Scientist: The target is ATP-dependent Clp protease proteolytic subunit 2, and the binder is a 69-residue minibinder.

Target sequence: MRAASQGRYTGPQAESRYVIPRFVERTSQGVREYDPYAKLFEERVIFLGVQIDDASANDVMAQLLCLESMDPDRDISVYINSPGGSFTALTAIYDTMQYVKPDVQTVCMGQAASAAAVLLAAGTPGKRMALPNARVLIHQPYSETGRGQVSDLEIAANEILRMRSQLEEMLAKHSTTPVEKIREDIERDKILTAEDALSYGLIDQIITTRKMDNSSLR

Starting binder: MIEFVREVMLKFRGMSDEEAYEYARRVIEEYGGDVEEFEREYERLVEEGLRPRAASALMFFKVMMALSQ

A model of the two together, with the target as the first chain:
């Protein structure tokens, strides 16, 4: 049938700036016509496996809106394995997740740090999940200001404090844990196991078997 | 801005794949977007196995959002 892959001939080299990264394994005959990422997208799965920045946020937003436009009544799943990133970029994804009509399931599969932890917790209540060995990291946000004059360091410190306050507020909004505890844990760069995240109220269940995965086909 | 783009994309449901492609292309043209990029990337995505409707929606979003920066 149709198989040609322009610009992705021998396999993905993409840095996930594409809306849908496509993996095509080609032999001398171009015979491997499967595309696991297209298959996942067909199953309404969005894979967030990179740092959150403007490009990856635009990709996730595009996928959320695309899946909504194709079927506004079926759940969308966001699989998360991300070290976090820009809070400005996070806000775009976050607002879009709240805005689209379908329920949005979230699944932490490796890590969900800082901004990514907010996205995990912002999934539709009752549909926020983690695999048993996943980690949810509530780190202090980082600034890439580097070294410089004292005034430059003060500006960087104020930005970090501002970002930390945002993280605290958003996690508290989507959690059963009091904000005071969240603030304390962020200050200490706390790492939550899947069980900790459940007790924290950031997720609703731990997926211990594939039956619970609920890839959801009715 | 994003609200407008979403509303247009939701209308694609009532269209055939060809109608959604043409509608997306016309809206891009009307707003001064990069129609050639839309057409080129649409073809690439479909050749890579994406459903035509999804390719239209994804590229419509990306081209239109580039207009707002």
């Amino acid at each position: 049938m149709r198989a040609a892959s322009q610009g992705r001939y021998t396999g993905p080299q993409a840095e996930s700036r594409y809306v849908i990264p496509r993996f095509v394994e080609r032999t001398s005959q171009g015979v491997r016509e499967y595309d696991p990422y297209a298959k996942l997208f067909e199953e309404r799965v969005i894979f967030l496996g990179v740092q959150i920045d403007d490009a990856s946020a635009n990709d996730v937003m595009a996928q959320l809106l695309c899946l909504e436009s194709m079927d506004p009544d079926r759940d969308i799943s966001v699989y998360i394995n991300s070290p976090g990133g820009s809070f400005t970029a996070l806000t775009a994804i976050y607002d879009t997740m709240q805005y689209v009509k379908p329920d949005v399931q979230t699944v932490c599969m490796g890590q969900a740090a800082s901004a990514a932890a907010v996205l995990l917790a912002a999934g539709t209540p009752g549909k926020r999940m983690a695999l048993p060995n996943a980690r949810v990291l509530i780190h202090q946000p980082y600034s890439e200001t580097g070294r410089g004059q004292v005034s430059d360091l003060e500006i960087a410190a104020n930005e970090i404090l501002r970002m930390r306050s945002q993280l605290e507020e958003m996690l508290a909004k989507h959690s059963t844990t009091p904000v005071e505890k969240i603030r304390e844990d962020i200050e200490r760069d706390k790492i939550l196991t899947a069980e900790d995240a459940l007790s924290y109220g950031l997720i609703d269940q731990i997926i211990t078997t594939r039956k619970m995965d609920n890839s959801s086909l009715r | 801005m994003i609200e407008f783009v979403r509303e247009v994309m939701l209308k694609f449901r009532g269209m055939s794949d060809e109608e959604a492609y043409e509608y997306a292309r016309r809206v891009i043209e009307e707003y001064g977007g990069d129609v050639e990029e839309f057409e080129r990337e649409y073809e690439r995505l479909v050749e890579e196995g994406l459903r035509p409707r999804a390719a239209s929606a994804l590229m419509f979003f990306k081209v239109m959002m580039a207009l707002s920066q």

Where do they meet?

Colleague: On a mostly helical target surface, where F41, M61, A62, L65 and C66 form a nonpolar patch near E68, M70 and Y99. All structures and effects here come from computation, not experiment. Each step is compared with the parent, the best design so far.

Scientist: What does E48A do in the binder's helix 3?

Colleague: It is predicted to strengthen binding and becomes the parent. Glutamate only grazes target D35, whereas alanine forms a backbone-to-backbone hydrogen bond with it. Removing a negative charge may ease that approach.

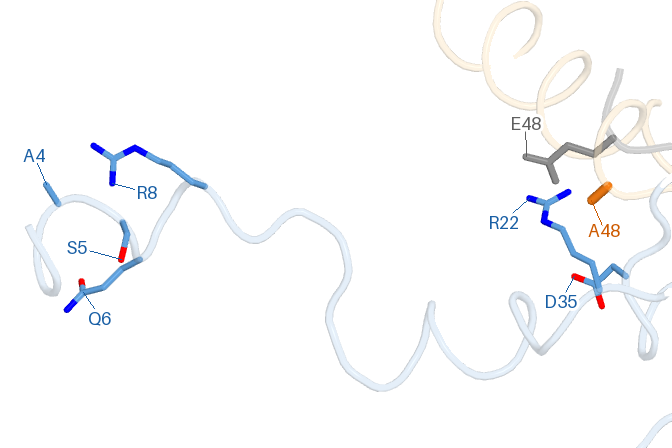
E48A near target R22 and D35, with the old side chain gray, the new one orange and target residues blue. The close-ups each come from a single predicted structure, whose polar contacts are dashed; only those that persist from model to model count as bonds in the text.

Scientist: And R6Y+A48D?

Colleague: The pair is predicted to weaken binding greatly. In helix 1, binder R6 lies against target L65 and Y99 and forms a salt bridge with E68. Tyrosine lacks that charge, and aspartate might repel target D35, but the variant cannot be placed reliably.

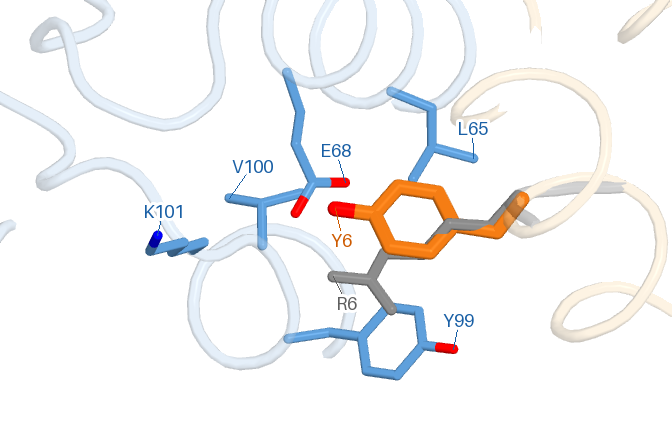
R6Y laid onto the parent's pose, near target L65, E68 and Y99.

Scientist: What about R44F+R53T, in helices 3 and 4?

Colleague: This is expected to be a weaker binder. Position 44 gains a glancing contact with target R22, while position 53 loses one with target M70. Such marginal changes explain little.

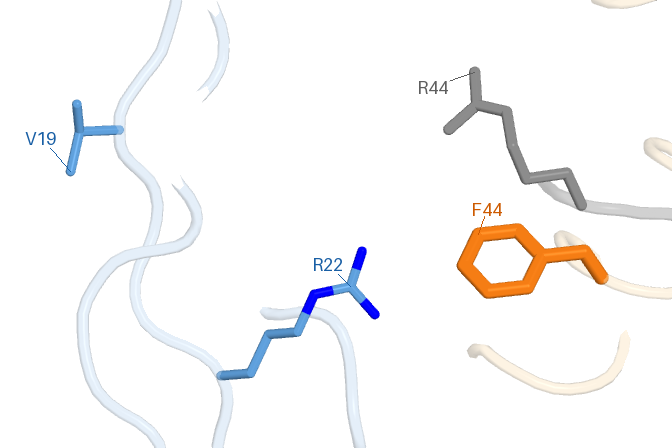
R44F with target V19 and R22.

Scientist: How does E47R+A54K fare?

Colleague: It is predicted to destabilize the complex severely, leaving its arrangement uncertain. Binder E47 merely brushes target E33, but A54, in helix 4, nestles against target F41 and M70. Lysine may not fit there, though the mutations' effects aren't separated.

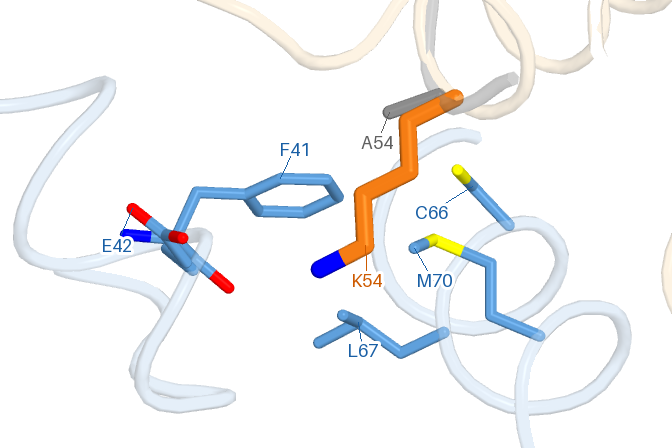
A54K laid onto the parent's pose, near target F41 and M70.

Scientist: And F61L alone, in helix 4?

Colleague: It is predicted to diminish binding sharply. The binder's ring covers target M61, A62 and L65, and with leucine no dependable arrangement emerges. Being hydrophobic is apparently not enough.

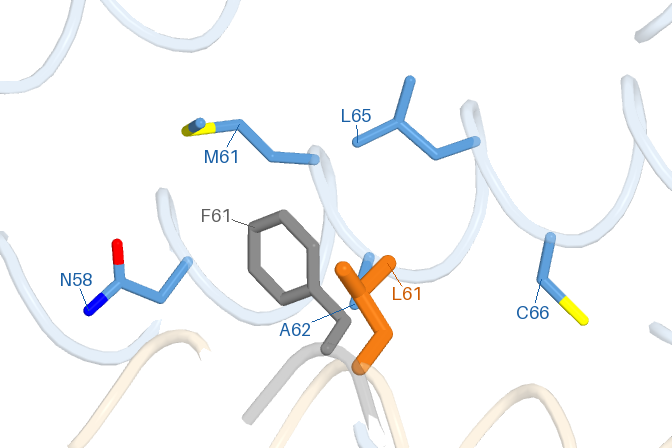
F61L with target M61, A62 and L65.

Scientist: What happens with L10R, in helix 1?

Colleague: Expect a much weaker binder, with no reliable predicted placement. Leucine rests against target E68. Although arginine offers the opposite charge, this spot may need a compact nonpolar group against the glutamate's carbons.

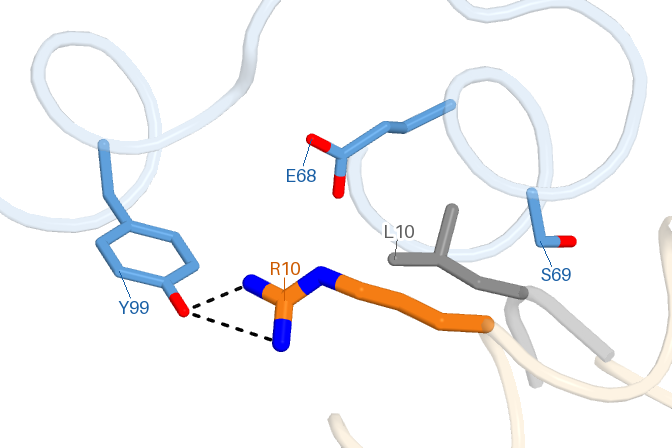
L10R with target E68, S69 and Y99.

Scientist: What about M59A, in helix 4?

Colleague: It is predicted to boost binding greatly and joins E48A in the parent. Neither side chain holds a contact with the target. Elsewhere, binder E3 gains a hydrogen bond to target Y99, and binder L58 loses contact with target Q63. The effect seems indirect, and the contacts don't explain its size.

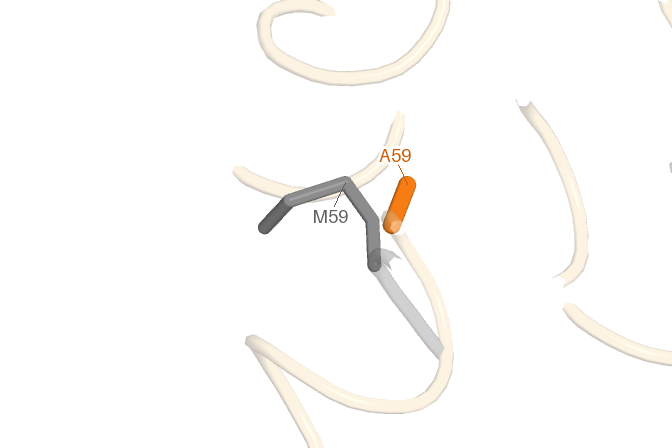
M59A, with no target residue close enough to draw.

Scientist: And E3M+R6L, both in helix 1?

Colleague: Together they are predicted to weaken binding markedly. In the parent, both residues hydrogen-bond to target Y99, and R6 pairs with target E68. The variant's placement is unresolved, but nonpolar side chains cannot make those bonds.

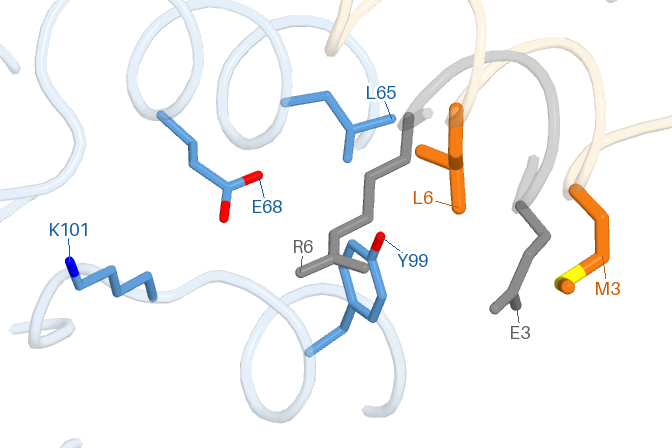
E3M+R6L with target L65, E68 and Y99.

Scientist: What does L10E do?

Colleague: It is predicted to destabilize the complex substantially. Leucine's contact with target E68 gives way to neighboring negative charges, which probably repel. Added contacts from binder A54 to target F41 and binder L58 to target Q63 evidently don't compensate.

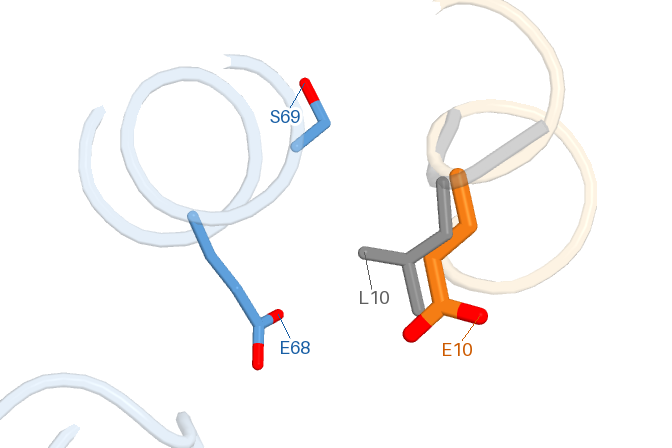
L10E with target E68 and S69.

Scientist: How about V5I+L50I?

Colleague: This step is predicted to stabilize the complex, and both mutations enter the parent. Position 5, in helix 1, has no lasting target contact either way. Loop residue 50 keeps target A38 but releases F41. Binder L58 regains target Q63, while binder E3 loses its hydrogen bond. Neither mutation can be credited alone, and the contacts offer no clear cause.

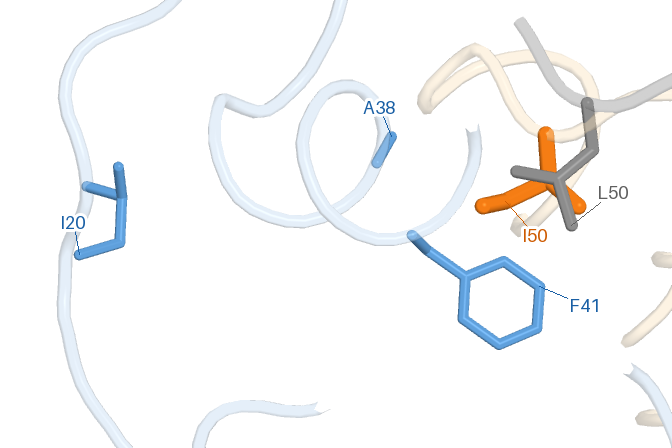
L50I with target I20, A38 and F41.

Scientist: And R6F+E47F?

Colleague: The variant is expected to be a far weaker binder. Binder F6 meets target M61, L65 and Y99, but the salt bridge to E68 is gone. Binder F47 adds only faint contacts with target R22, R32 and E33. The lost charge pair is a plausible cause.

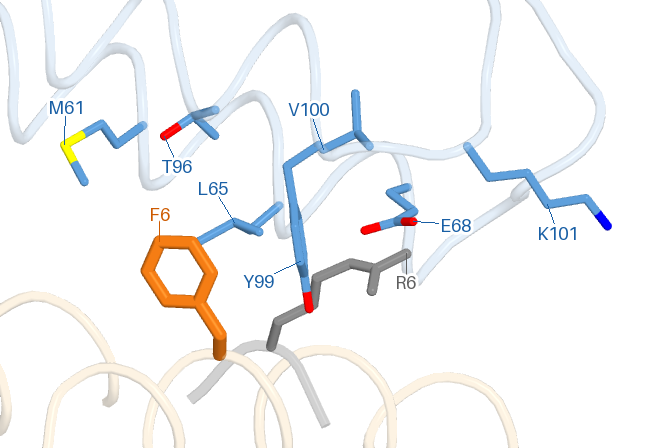
R6F with target M61, L65, E68 and Y99.

Scientist: What comes of E3F+L58A?

Colleague: It is predicted to diminish binding severely, with no trustworthy placement. Binder E3 now only skims target Y99, whereas L58, in helix 4, sits among target F41, A62, Q63 and C66. Alanine would probably leave a cavity, although E3F may contribute.

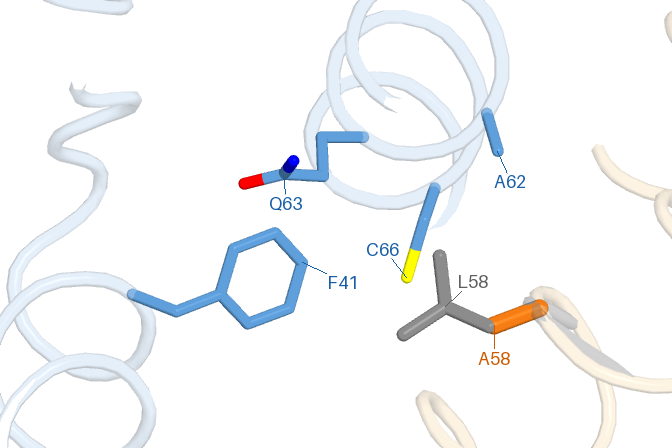
L58A laid onto the parent's pose, among target F41, A62, Q63 and C66.

Scientist: And R6Y+A48W?

Colleague: That is expected to be a much weaker binder, of uncertain orientation. Tyrosine again removes the charge facing target E68. Tryptophan might also crowd target D35 and A38, which binder A48 lightly touches.

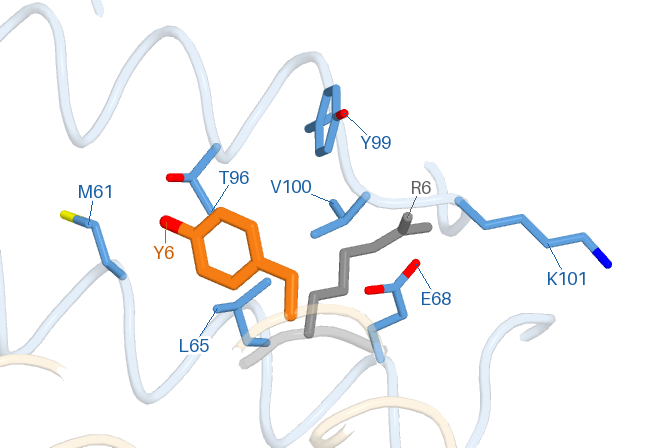
R6Y laid onto the parent's pose, near target L65, E68 and Y99.

Scientist: What about F61V?

Colleague: It is predicted to destabilize the complex greatly. The parent's ring spans target N58, M61, A62 and L65, and the valine variant finds no convincing fit. As with leucine, a smaller side chain probably cannot cover that surface.

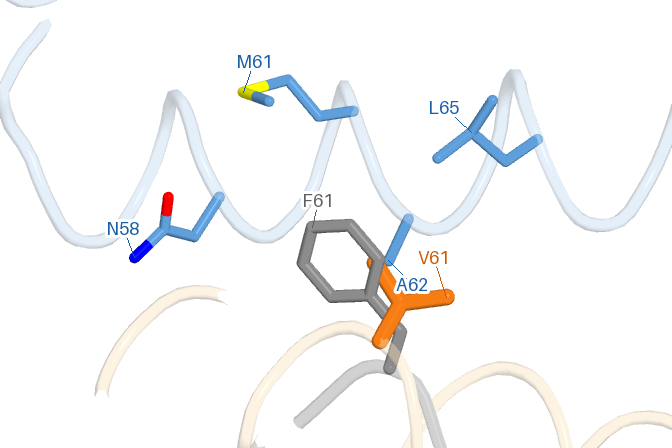
F61V with target N58, M61, A62 and L65.

Scientist: How does R13N, in helix 1, compare?

Colleague: Predicted binding is essentially unchanged, so the parent stays. Arginine leans on target S69 and P72 and hydrogen-bonds to the backbone of M70. Asparagine only grazes that stretch, but binder R53 settles against target M70, perhaps compensating.

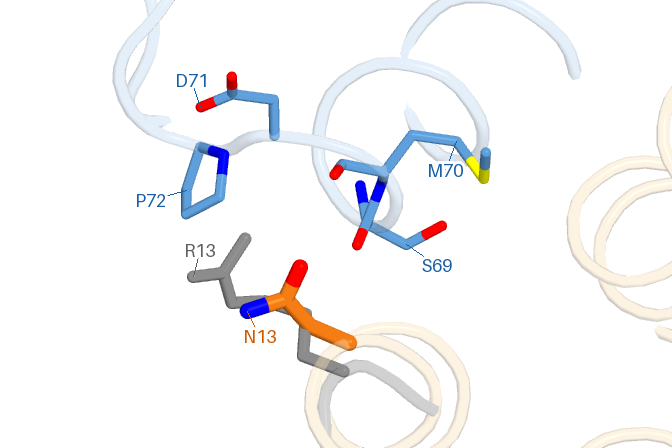
R13N with target S69, M70, D71 and P72.

Scientist: And L10A+L58N?

Colleague: They are predicted to weaken binding drastically, and the new contacts are unclear. Alanine shortens the side chain resting on target E68, while asparagine puts a polar amide where leucine meets target F41, A62 and C66. Either could be responsible.

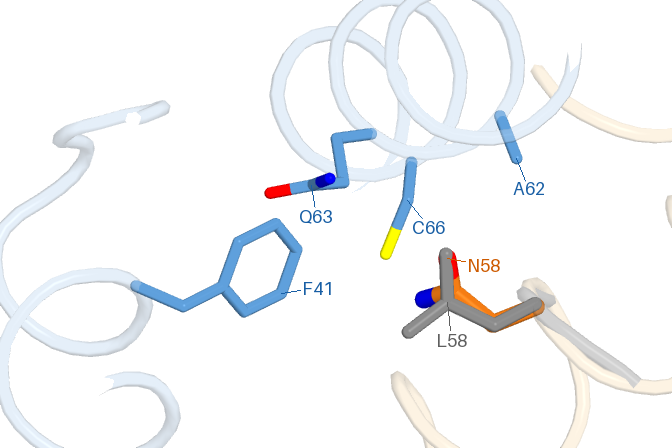
L58N laid onto the parent's pose, among target F41, A62, Q63 and C66.

Scientist: What does R6M do by itself?

Colleague: It is predicted to diminish binding greatly. Methionine keeps target L65 and Y99 but loses E68. Binder I2 also leaves target M61, and binder R13 loses its hydrogen bond. This isolates position 6 and suggests that nonpolar contact cannot replace the salt bridge.

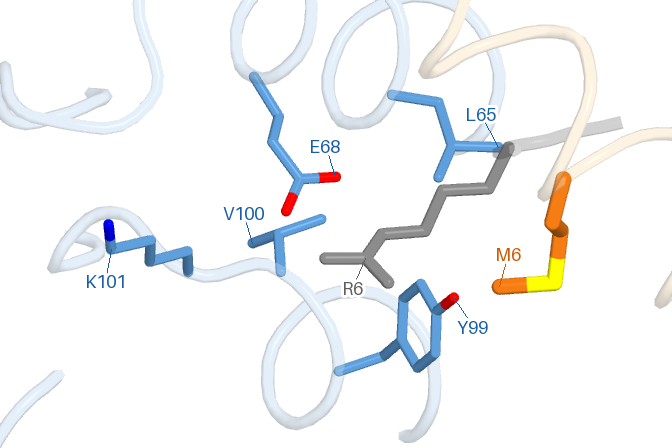
R6M with target L65, E68 and Y99.

Scientist: And A54I?

Colleague: It is expected to be a far weaker binder. Alanine fits against target M70, while the isoleucine variant cannot be positioned with confidence. Together with the lysine variant, this suggests there is little room.

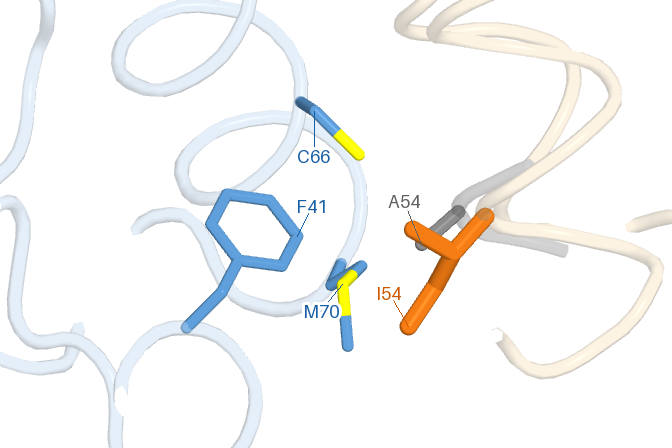
A54I with target F41, C66 and M70.

Scientist: Which design comes out best overall?

Colleague: The one carrying V5I+E48A+L50I+M59A, which is expected to be a much stronger binder than the start and has a confidently modelled interface.

Final binder: MIEFIREVMLKFRGMSDEEAYEYARRVIEEYGGDVEEFEREYERLVEAGIRPRAASALAFFKVMMALSQ

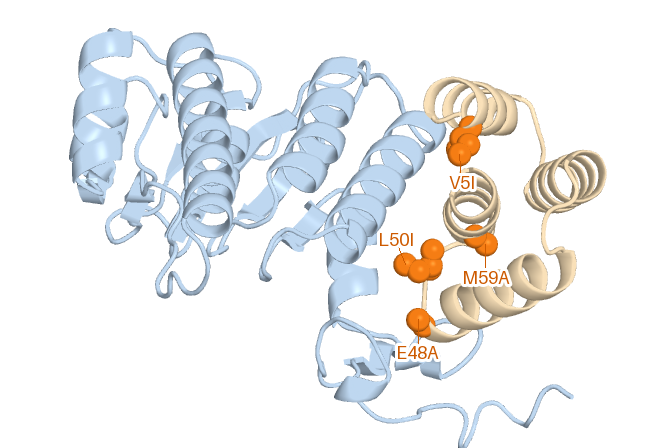
The final complex, with the target pale blue, the binder pale orange and side chains that differ from the start as orange spheres.

Scientist: So what does this target want from a binder?

Colleague: The predictions favor an interface carried by binder helices 1 and 4. Helix 4 supplies an aromatic ring at 61 over target M61, A62 and L65, a leucine-sized hydrophobic group at 58 against target F41 and C66, and a small residue at 54 beside target M70. Helix 1 supplies arginine at 6 to pair with target E68, leucine at 10 alongside, and nonpolar I2 and M9 on the hydrophobic patch. In the final model, binder R51 also forms a salt bridge with target E42.

Away from that core, the predictions favor alanine at binder positions 48 and 59 and the isoleucine pair at 5 and 50, while 13 tolerates asparagine. They disfavor losing the charge at 6, adding either charge at 10, enlarging 54 or shrinking 61. Small or polar residues at 58 also look unfavorable, though that evidence comes only from paired mutations.